# Binding a proline-bearing loop on methylmalonyl-CoA epimerase

A proline stands out from a surface loop of methylmalonyl-CoA epimerase from unclassified Candidatus Aminicenantes, offering a rigid, nonpolar ring to any partner. Here that partner is a helical minibinder of 86 residues. All structures and changes in binding are computed, not measured.

Target, possibly one domain of the enzyme: MSRIKGLDHIAVAVRDLEEALKIWQEKLGLILEKVEEVESEGIKVAHLRTPEGFTIELMTPLVSGSSLEKFLAQKGEGLHHLCFEVEDIDQWEEDLTSRGISFLPGYPKAGSRQTIIAFVHPRSMTGVLVEFAQPKGSK

Starting binder: GLTPEERRRAIRWARSAARRRLRIVAEANEDELEAVANVEGLDRIPTVEEVFGDLMRSMVEEFVDIGLSRRQARRIVEEVAAEFSQ

Folding the sequences together gives this model.
Amino acid sequence: MSRIKGLDHIAVAVRDLEEALKIWQEKLGLILEKVEEVESEGIKVAHLRTPEGFTIELMTPLVSGSSLEKFLAQKGEGLHHLCFEVEDIDQWEEDLTSRGISFLPGYPKAGSRQTIIAFVHPRSMTGVLVEFAQPKGSK
Amino acid sequence: GLTPEERRRAIRWARSAARRRLRIVAEANEDELEAVANVEGLDRIPTVEEVFGDLMRSMVEEFVDIGLSRRQARRIVEEVAAEFSQ
């Protein structure tokens, strides 16, 4: 039986990454691990970590017209998605499908940091974009 | 490497996984494809063909990671994908 093991990360959409870091890193004291540009997605991402290892991703548009820029225009800054760790993503897919929740087309597939990932449409999750991740080698 | 028995199980699993995943893409509607664009940061809504091709490539790599040869992984993915061209 597959289940959610815990929260893997939270992603936050921000308009200006440097200003957001003044809040999340400097004022909250989260540990900045990495800033990267993800050209294939047109975003810049700061990876912050809590002392106990949870990841907060601050995401900002890198290019005009990106889907993240559209998100910001429509929804403003704030929570973009939650990611839960699962033990067996294929079994999880079967379980969720039986309960009326489907992964987005093209998932599961390889994600970053040696994971297999999937997303569920926000319509199925009370308006929240939810990601699931299975670490490679966990099963 | 995989024992012959482990390889047979991996092949059965890979074929089943590929069929399940590709069917979802084949049946995708525009609302779902727009959501894919959003999560992947695309500047336009992808077509079914684009998502299908990307998933095929991703599965080949995944099946290699679990111990299948690249030739076998590619054959499985291509054979299953052909089921959706009928």

The proline is the target's P105. Binder helix 1 runs from it to the target's acidic D90, E93 and E94. Helix 2 covers target L104, Y107, F119 and L129, with charged contacts at the edges, and helix 3 lies beside target G106. Each design modifies the best binder so far, called the template.

## The proline loop and its flanks

Variant I24R/D31E behaves as an improved binder in the prediction and becomes the template. Binder R24 packs on target P105, as the isoleucine does, and adds a hydrogen bond to the backbone of target F103. Binder E31 keeps the salt bridge to target R123 but gives up target H121. The new backbone bond is a plausible source of the gain.

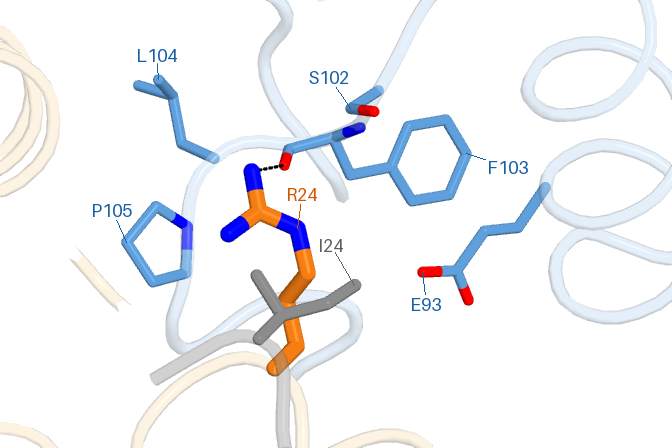
I24R beside target F103 and P105, with the old side chain gray, the new one orange and target residues blue. These views use one predicted model apiece and draw its polar contacts as dashes; a bond that most other predictions lack is treated as absent in the text.

For the E32A/N38E/D54R variant, predicted affinity declines. Binder A32 still rests on target P105, but position 38 loses its backbone hydrogen bond to target S67. The charge reversal at binder position 54 removes a salt bridge to target K109, and binder R24 releases the F103 backbone. These polar losses may share the blame.

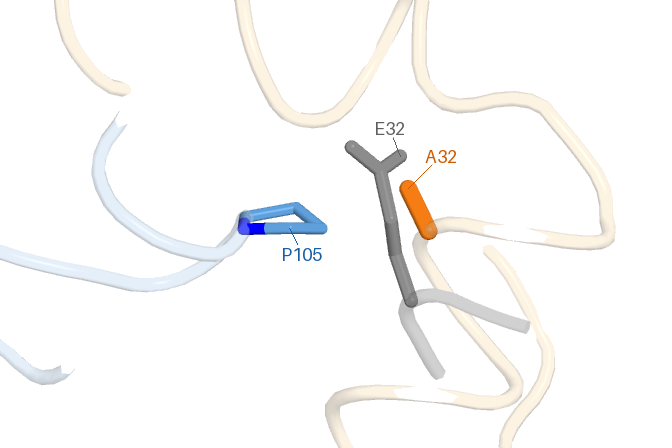
E32A beside target P105.

Scoring of R21V/A35S/E62K places its predicted binding far below the template's. No reliable complex emerges, so contacts cannot explain the result. In the template, binder R21 pairs with target D90, A35 packs on target L104 and H121, and E62 lies near D90.

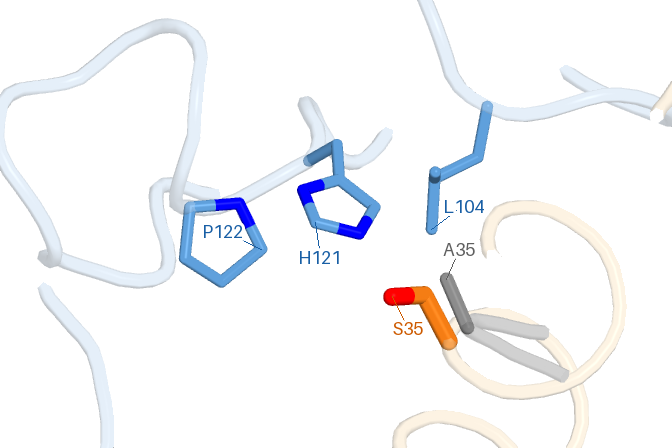
A35S with target L104, H121 and P122.

N29T/E31D has essentially no effect on predicted binding, and the template stays. Binder loop position 29 makes no lasting contact in either form, and the shorter D31 still pairs with target R123. Since aspartate serves about as well as glutamate, the earlier gain probably comes from I24R.

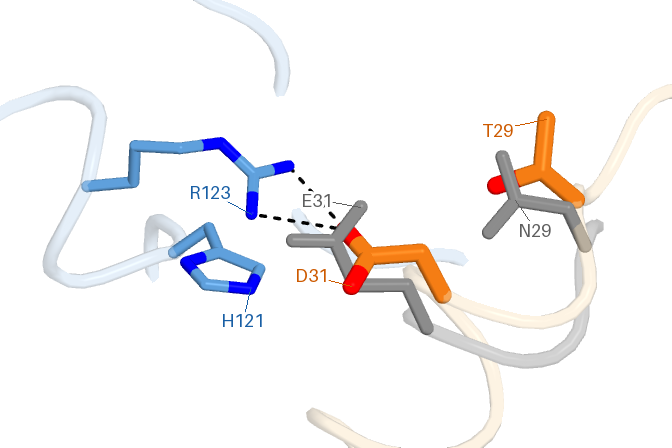
E31D/N29T, with target H121 and R123.

## The charged rim

Variant E40N/V51L is predicted to be a severely compromised binder. Binder E40 packs on and hydrogen-bonds to target Y107 while forming a salt bridge with target K109. The shorter, neutral asparagine keeps only the hydrogen bond, and the closer packing of binder L51 on target P105 apparently cannot compensate.

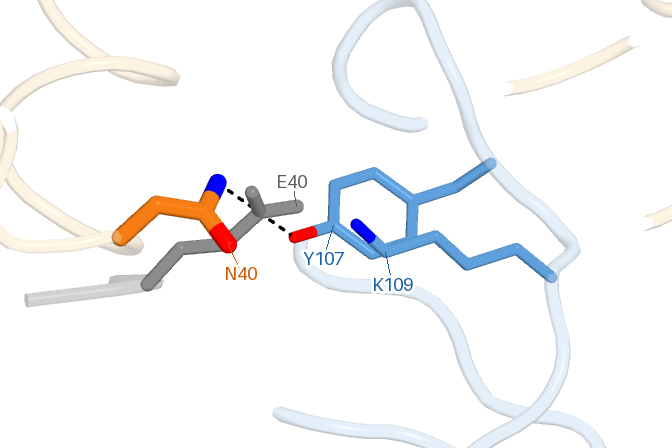
E40N with target Y107 and K109.

For the R21H/A28G variant, modelled affinity falls. Binder H21 hydrogen-bonds to target D90 and E93 and still packs on target P108, but lacks arginine's salt bridge and its bond to the P108 backbone. Binder G28, without alanine's methyl group, only grazes target P105. Either loss could matter.

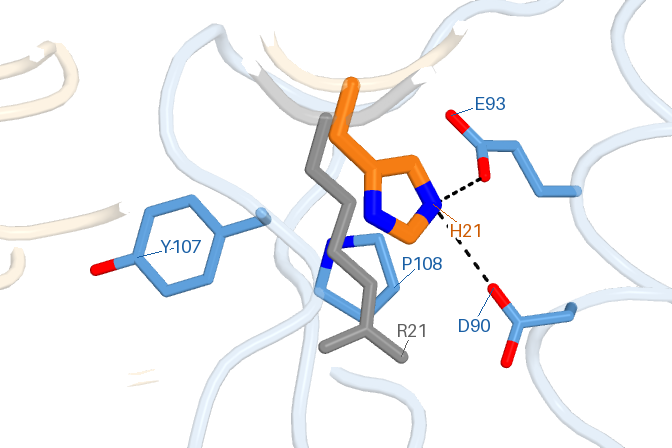
R21H among target D90, E93, Y107 and P108.

The prediction puts R20D/A28W/E31Q far below the template, with no dependable binding mode. The replacements reverse the binder charge that pairs with target D90, put a bulky ring where alanine meets target P105, and neutralize the partner of target R123. Their separate effects are unknown.

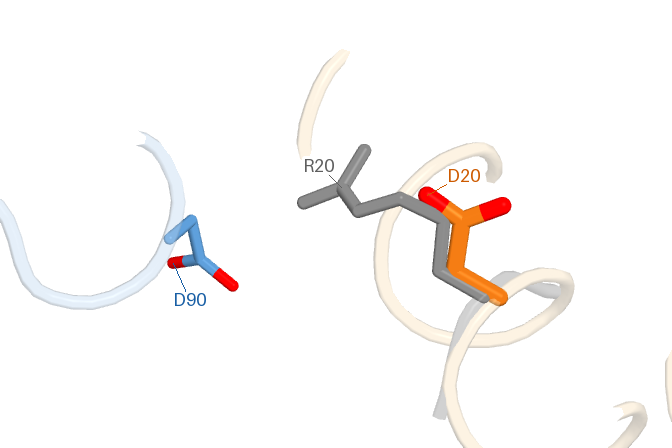
R20D laid onto the template's pose, beside target D90.

R24T/E31M/L42Y greatly weakens predicted binding. Binder T24 still packs on target P105, but its hydrogen bond goes to the backbone of target G106 instead of F103. Binder M31 touches target R123 without pairing with its charge, and Y42 finds no steady partner. The binder's D54 also loses target K109, so fewer salt bridges may explain part of the drop.

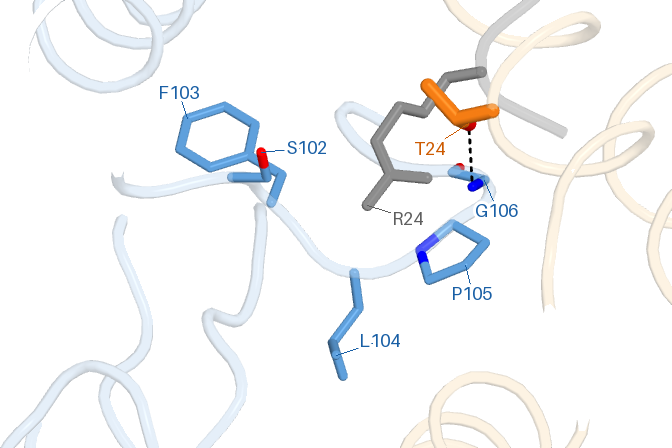
R24T along the target loop from S102 to G106.

## The hydrophobic patch and its borders

Variant V39S/L55A behaves as a poorer binder in the model. Binder V39 nestles among target L104, Y107, F119 and L129, whereas serine packs only on F119 and hydrogen-bonds to Y107. Binder A55 scarcely reaches target G106, which leucine covers. A new hydrogen bond seems a poor exchange for this nonpolar contact.

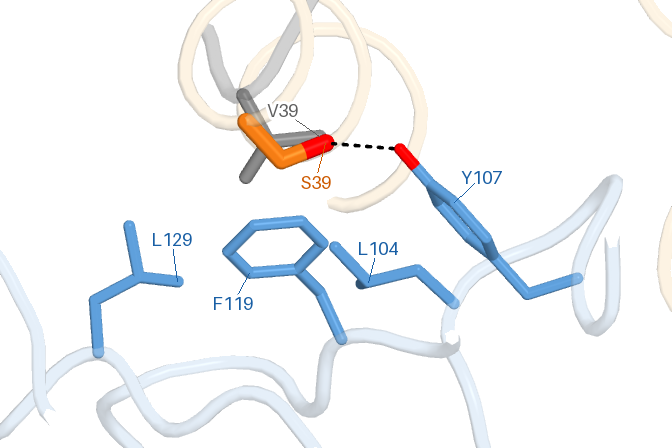
V39S among target L104, Y107, F119 and L129.

For the V25Y/E32T/A35R variant, predicted affinity drops sharply, and no convincing complex is found. In the template, binder V25 and E32 lie against target P105, and A35 against target L104 and H121. Crowding by tyrosine and arginine is a reasonable but unconfirmed explanation.

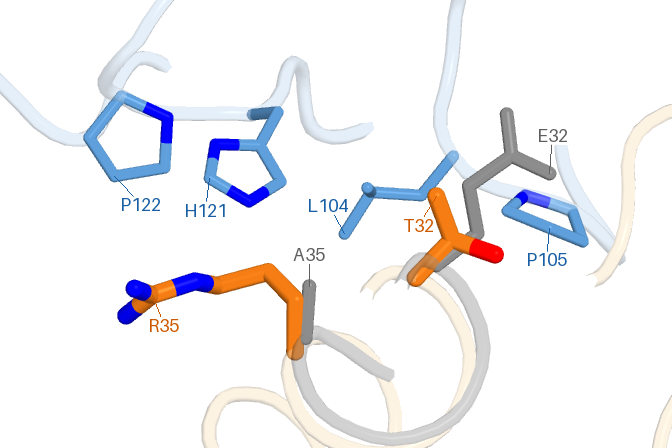
A35R/E32T with target L104, P105, H121 and P122.

Scoring of A37V/E40A predicts binding far below the template's. Binder V37 and G41 gain backbone hydrogen bonds to target S67, but A40 loses both target Y107 and K109. As with asparagine, removal of the binder's carboxylate is the likely cost.

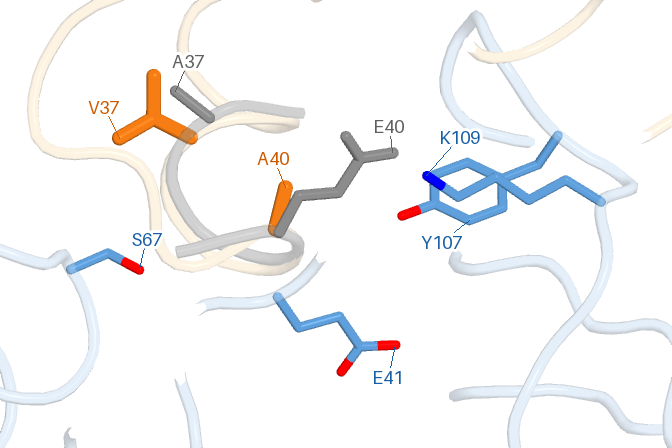
E40A/A37V with target E41, S67, Y107 and K109.

W13Y/R21S/E40M markedly weakens computed binding and leaves the binder without a trustworthy placement. The template's W13 only brushes target D90, so suspicion falls on binder positions 21 and 40, where neutral side chains cannot form the salt bridges to target D90 and K109.

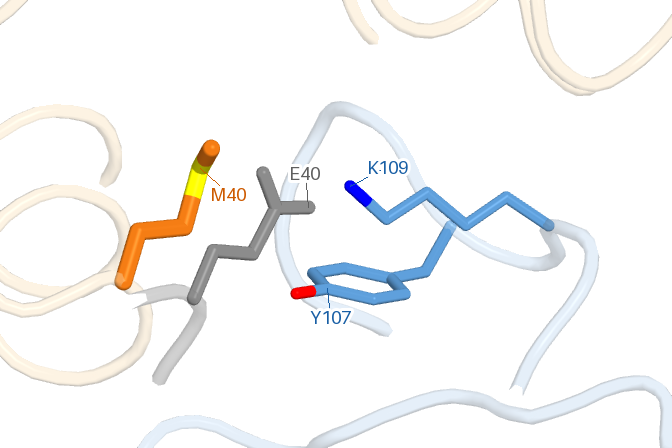
E40M with target Y107 and K109.

Variant W13F/E31D/E32G is predicted to bind about as well as the template, which is retained. Binder F13 packs on target D90 and K139, while D31 keeps target R123 and hydrogen-bonds to target H121. Binder G32 all but leaves target P105. The glutamate at position 32 appears dispensable, although gains elsewhere could mask a cost.

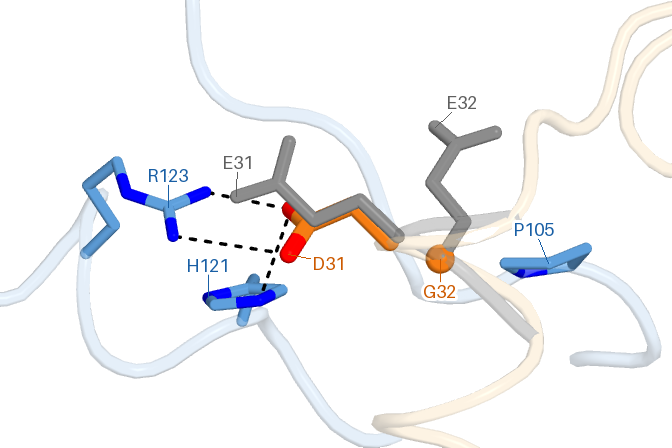
E31D/E32G with target P105, H121 and R123.

For the R21A/A35T variant, expected affinity declines steeply. Binder A21 has no steady hold on the target. T35 keeps target L104 and H121 and adds a hydrogen bond to the histidine, yet binder V39 slips off L104 and the salt bridges of binder R20 and D54 vanish. The disturbance thus spreads beyond the replaced residues.

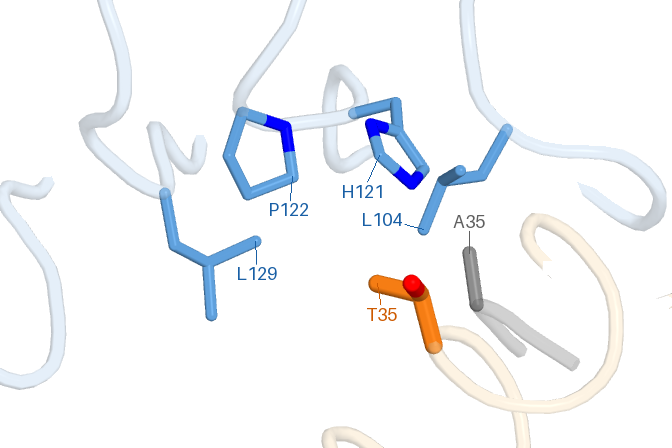
A35T among target L104, H121, P122 and L129.

## The acidic helix and the adjoining surface

The model ranks R21Y/R24F far below the template. Both binder rings pack on target E93, and Y21 hydrogen-bonds to target D90, but the arginines' salt bridge to D90 and bonds to the target's P108 and F103 backbone are gone. Aromatic bulk seems no substitute for positive charge and long-reaching hydrogen-bond donors here.

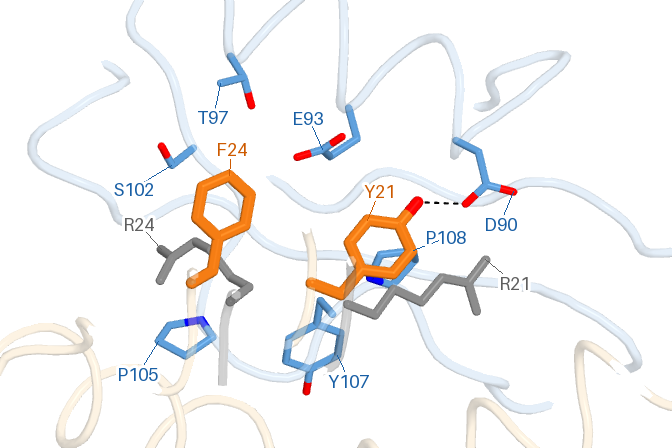
R21Y/R24F with target D90, E93, P105 and P108.

A35K/V39I/V51Q substantially weakens predicted binding. Binder K35 extends to target P122, while I39 keeps target F119 and L129 but loses L104 and Y107. Binder Q51, like valine, hardly meets the proline loop. The larger side chains may unseat helix 2 from the hydrophobic patch.

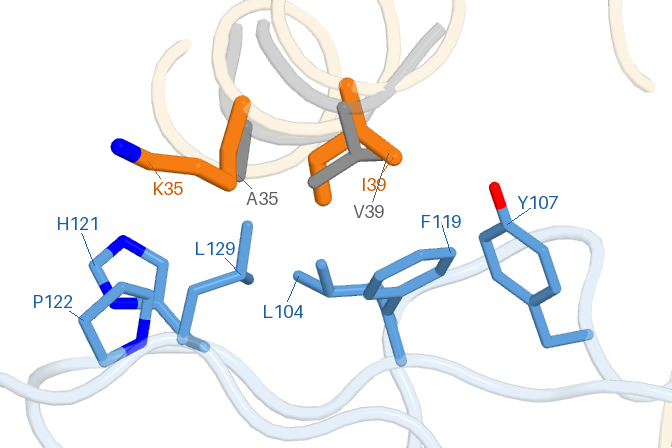
V39I/A35K with target L104, Y107, F119, H121, P122 and L129.

Variant N29G/E32A/E62K behaves as a stronger binder in the prediction and becomes the template. Binder G29 stays clear of the target, and A32 preserves the packing on target P105. Binder K62 turns a like-charge approach to target D90 into a salt bridge, while R20 leaves D90 and W13 gains a hydrogen bond to target E94. The charge reversal is an attractive explanation, but it is not isolated. Both E62K and E32A also appear in poorer designs, where their companions may outweigh them.

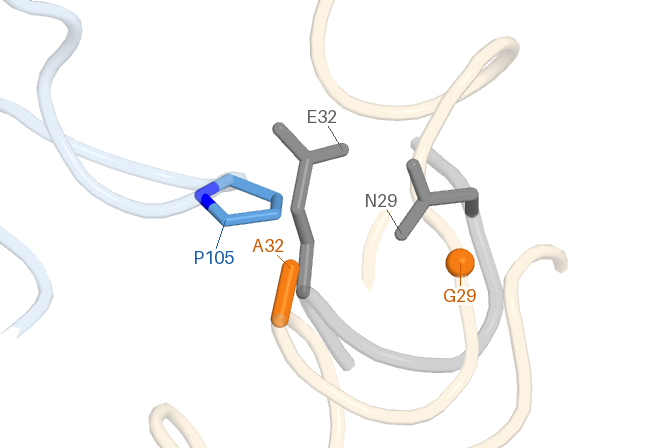
E32A/N29G, with target P105.

For the A35V/E40L variant, predicted affinity declines from that of the new template. Binder V35 keeps alanine's partners, target L104 and H121, but neighboring V36 loses target P105. Binder L40 only skims target Y107 and K109, again suggesting that this position needs a carboxylate.

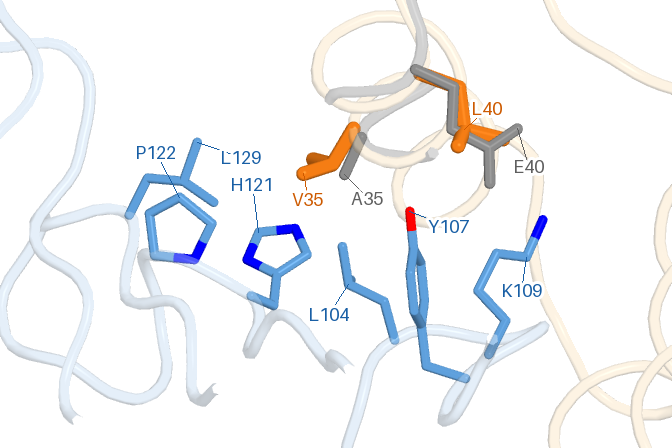
E40L/A35V with target L104, Y107, K109 and H121.

## What the site asks of a binder

The best design carries I24R/N29G/D31E/E32A/E62K. It is predicted to bind far better than the starting binder, through a confidently modelled interface.

Final binder: GLTPEERRRAIRWARSAARRRLRRVAEAGEEALEAVANVEGLDRIPTVEEVFGDLMRSMVEKFVDIGLSRRQARRIVEEVAAEFSQ

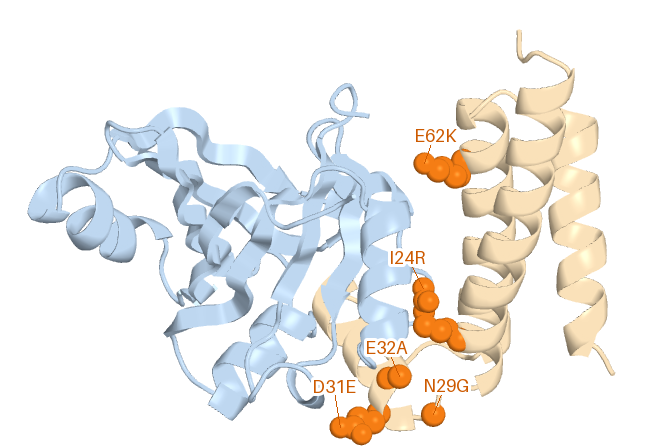
The final complex, with the target pale blue, the binder pale orange and side chains that differ from the start as orange spheres.

The predictions favor a compact nonpolar center ringed by complementary charges, though replacements made in groups leave individual roles inferred. Binder V25, A28, A32 and V36 surround target P105, supported by V51 and by L55 on target G106. Binder A35 fits against target L104 and H121, and V39 fills the patch formed by target L104, Y107, F119 and L129.

Facing the target's acidic D90, E93 and E94, the predictions favor arginines at binder positions 20, 21 and 24 and lysine at 62, with R24 also bonding to the target loop's backbone. The basic edges call for acids: binder E40 for target Y107 and K109, and either glutamate or aspartate at position 31 for target R123. Binder positions 29 and 32 appear tolerant.

The changes to avoid are removing the binder's charge at 21 or 40, enlarging A35 or making it polar, and exchanging V39 for a smaller polar or a bulkier residue. Every design containing one of these is predicted to bind worse than its template.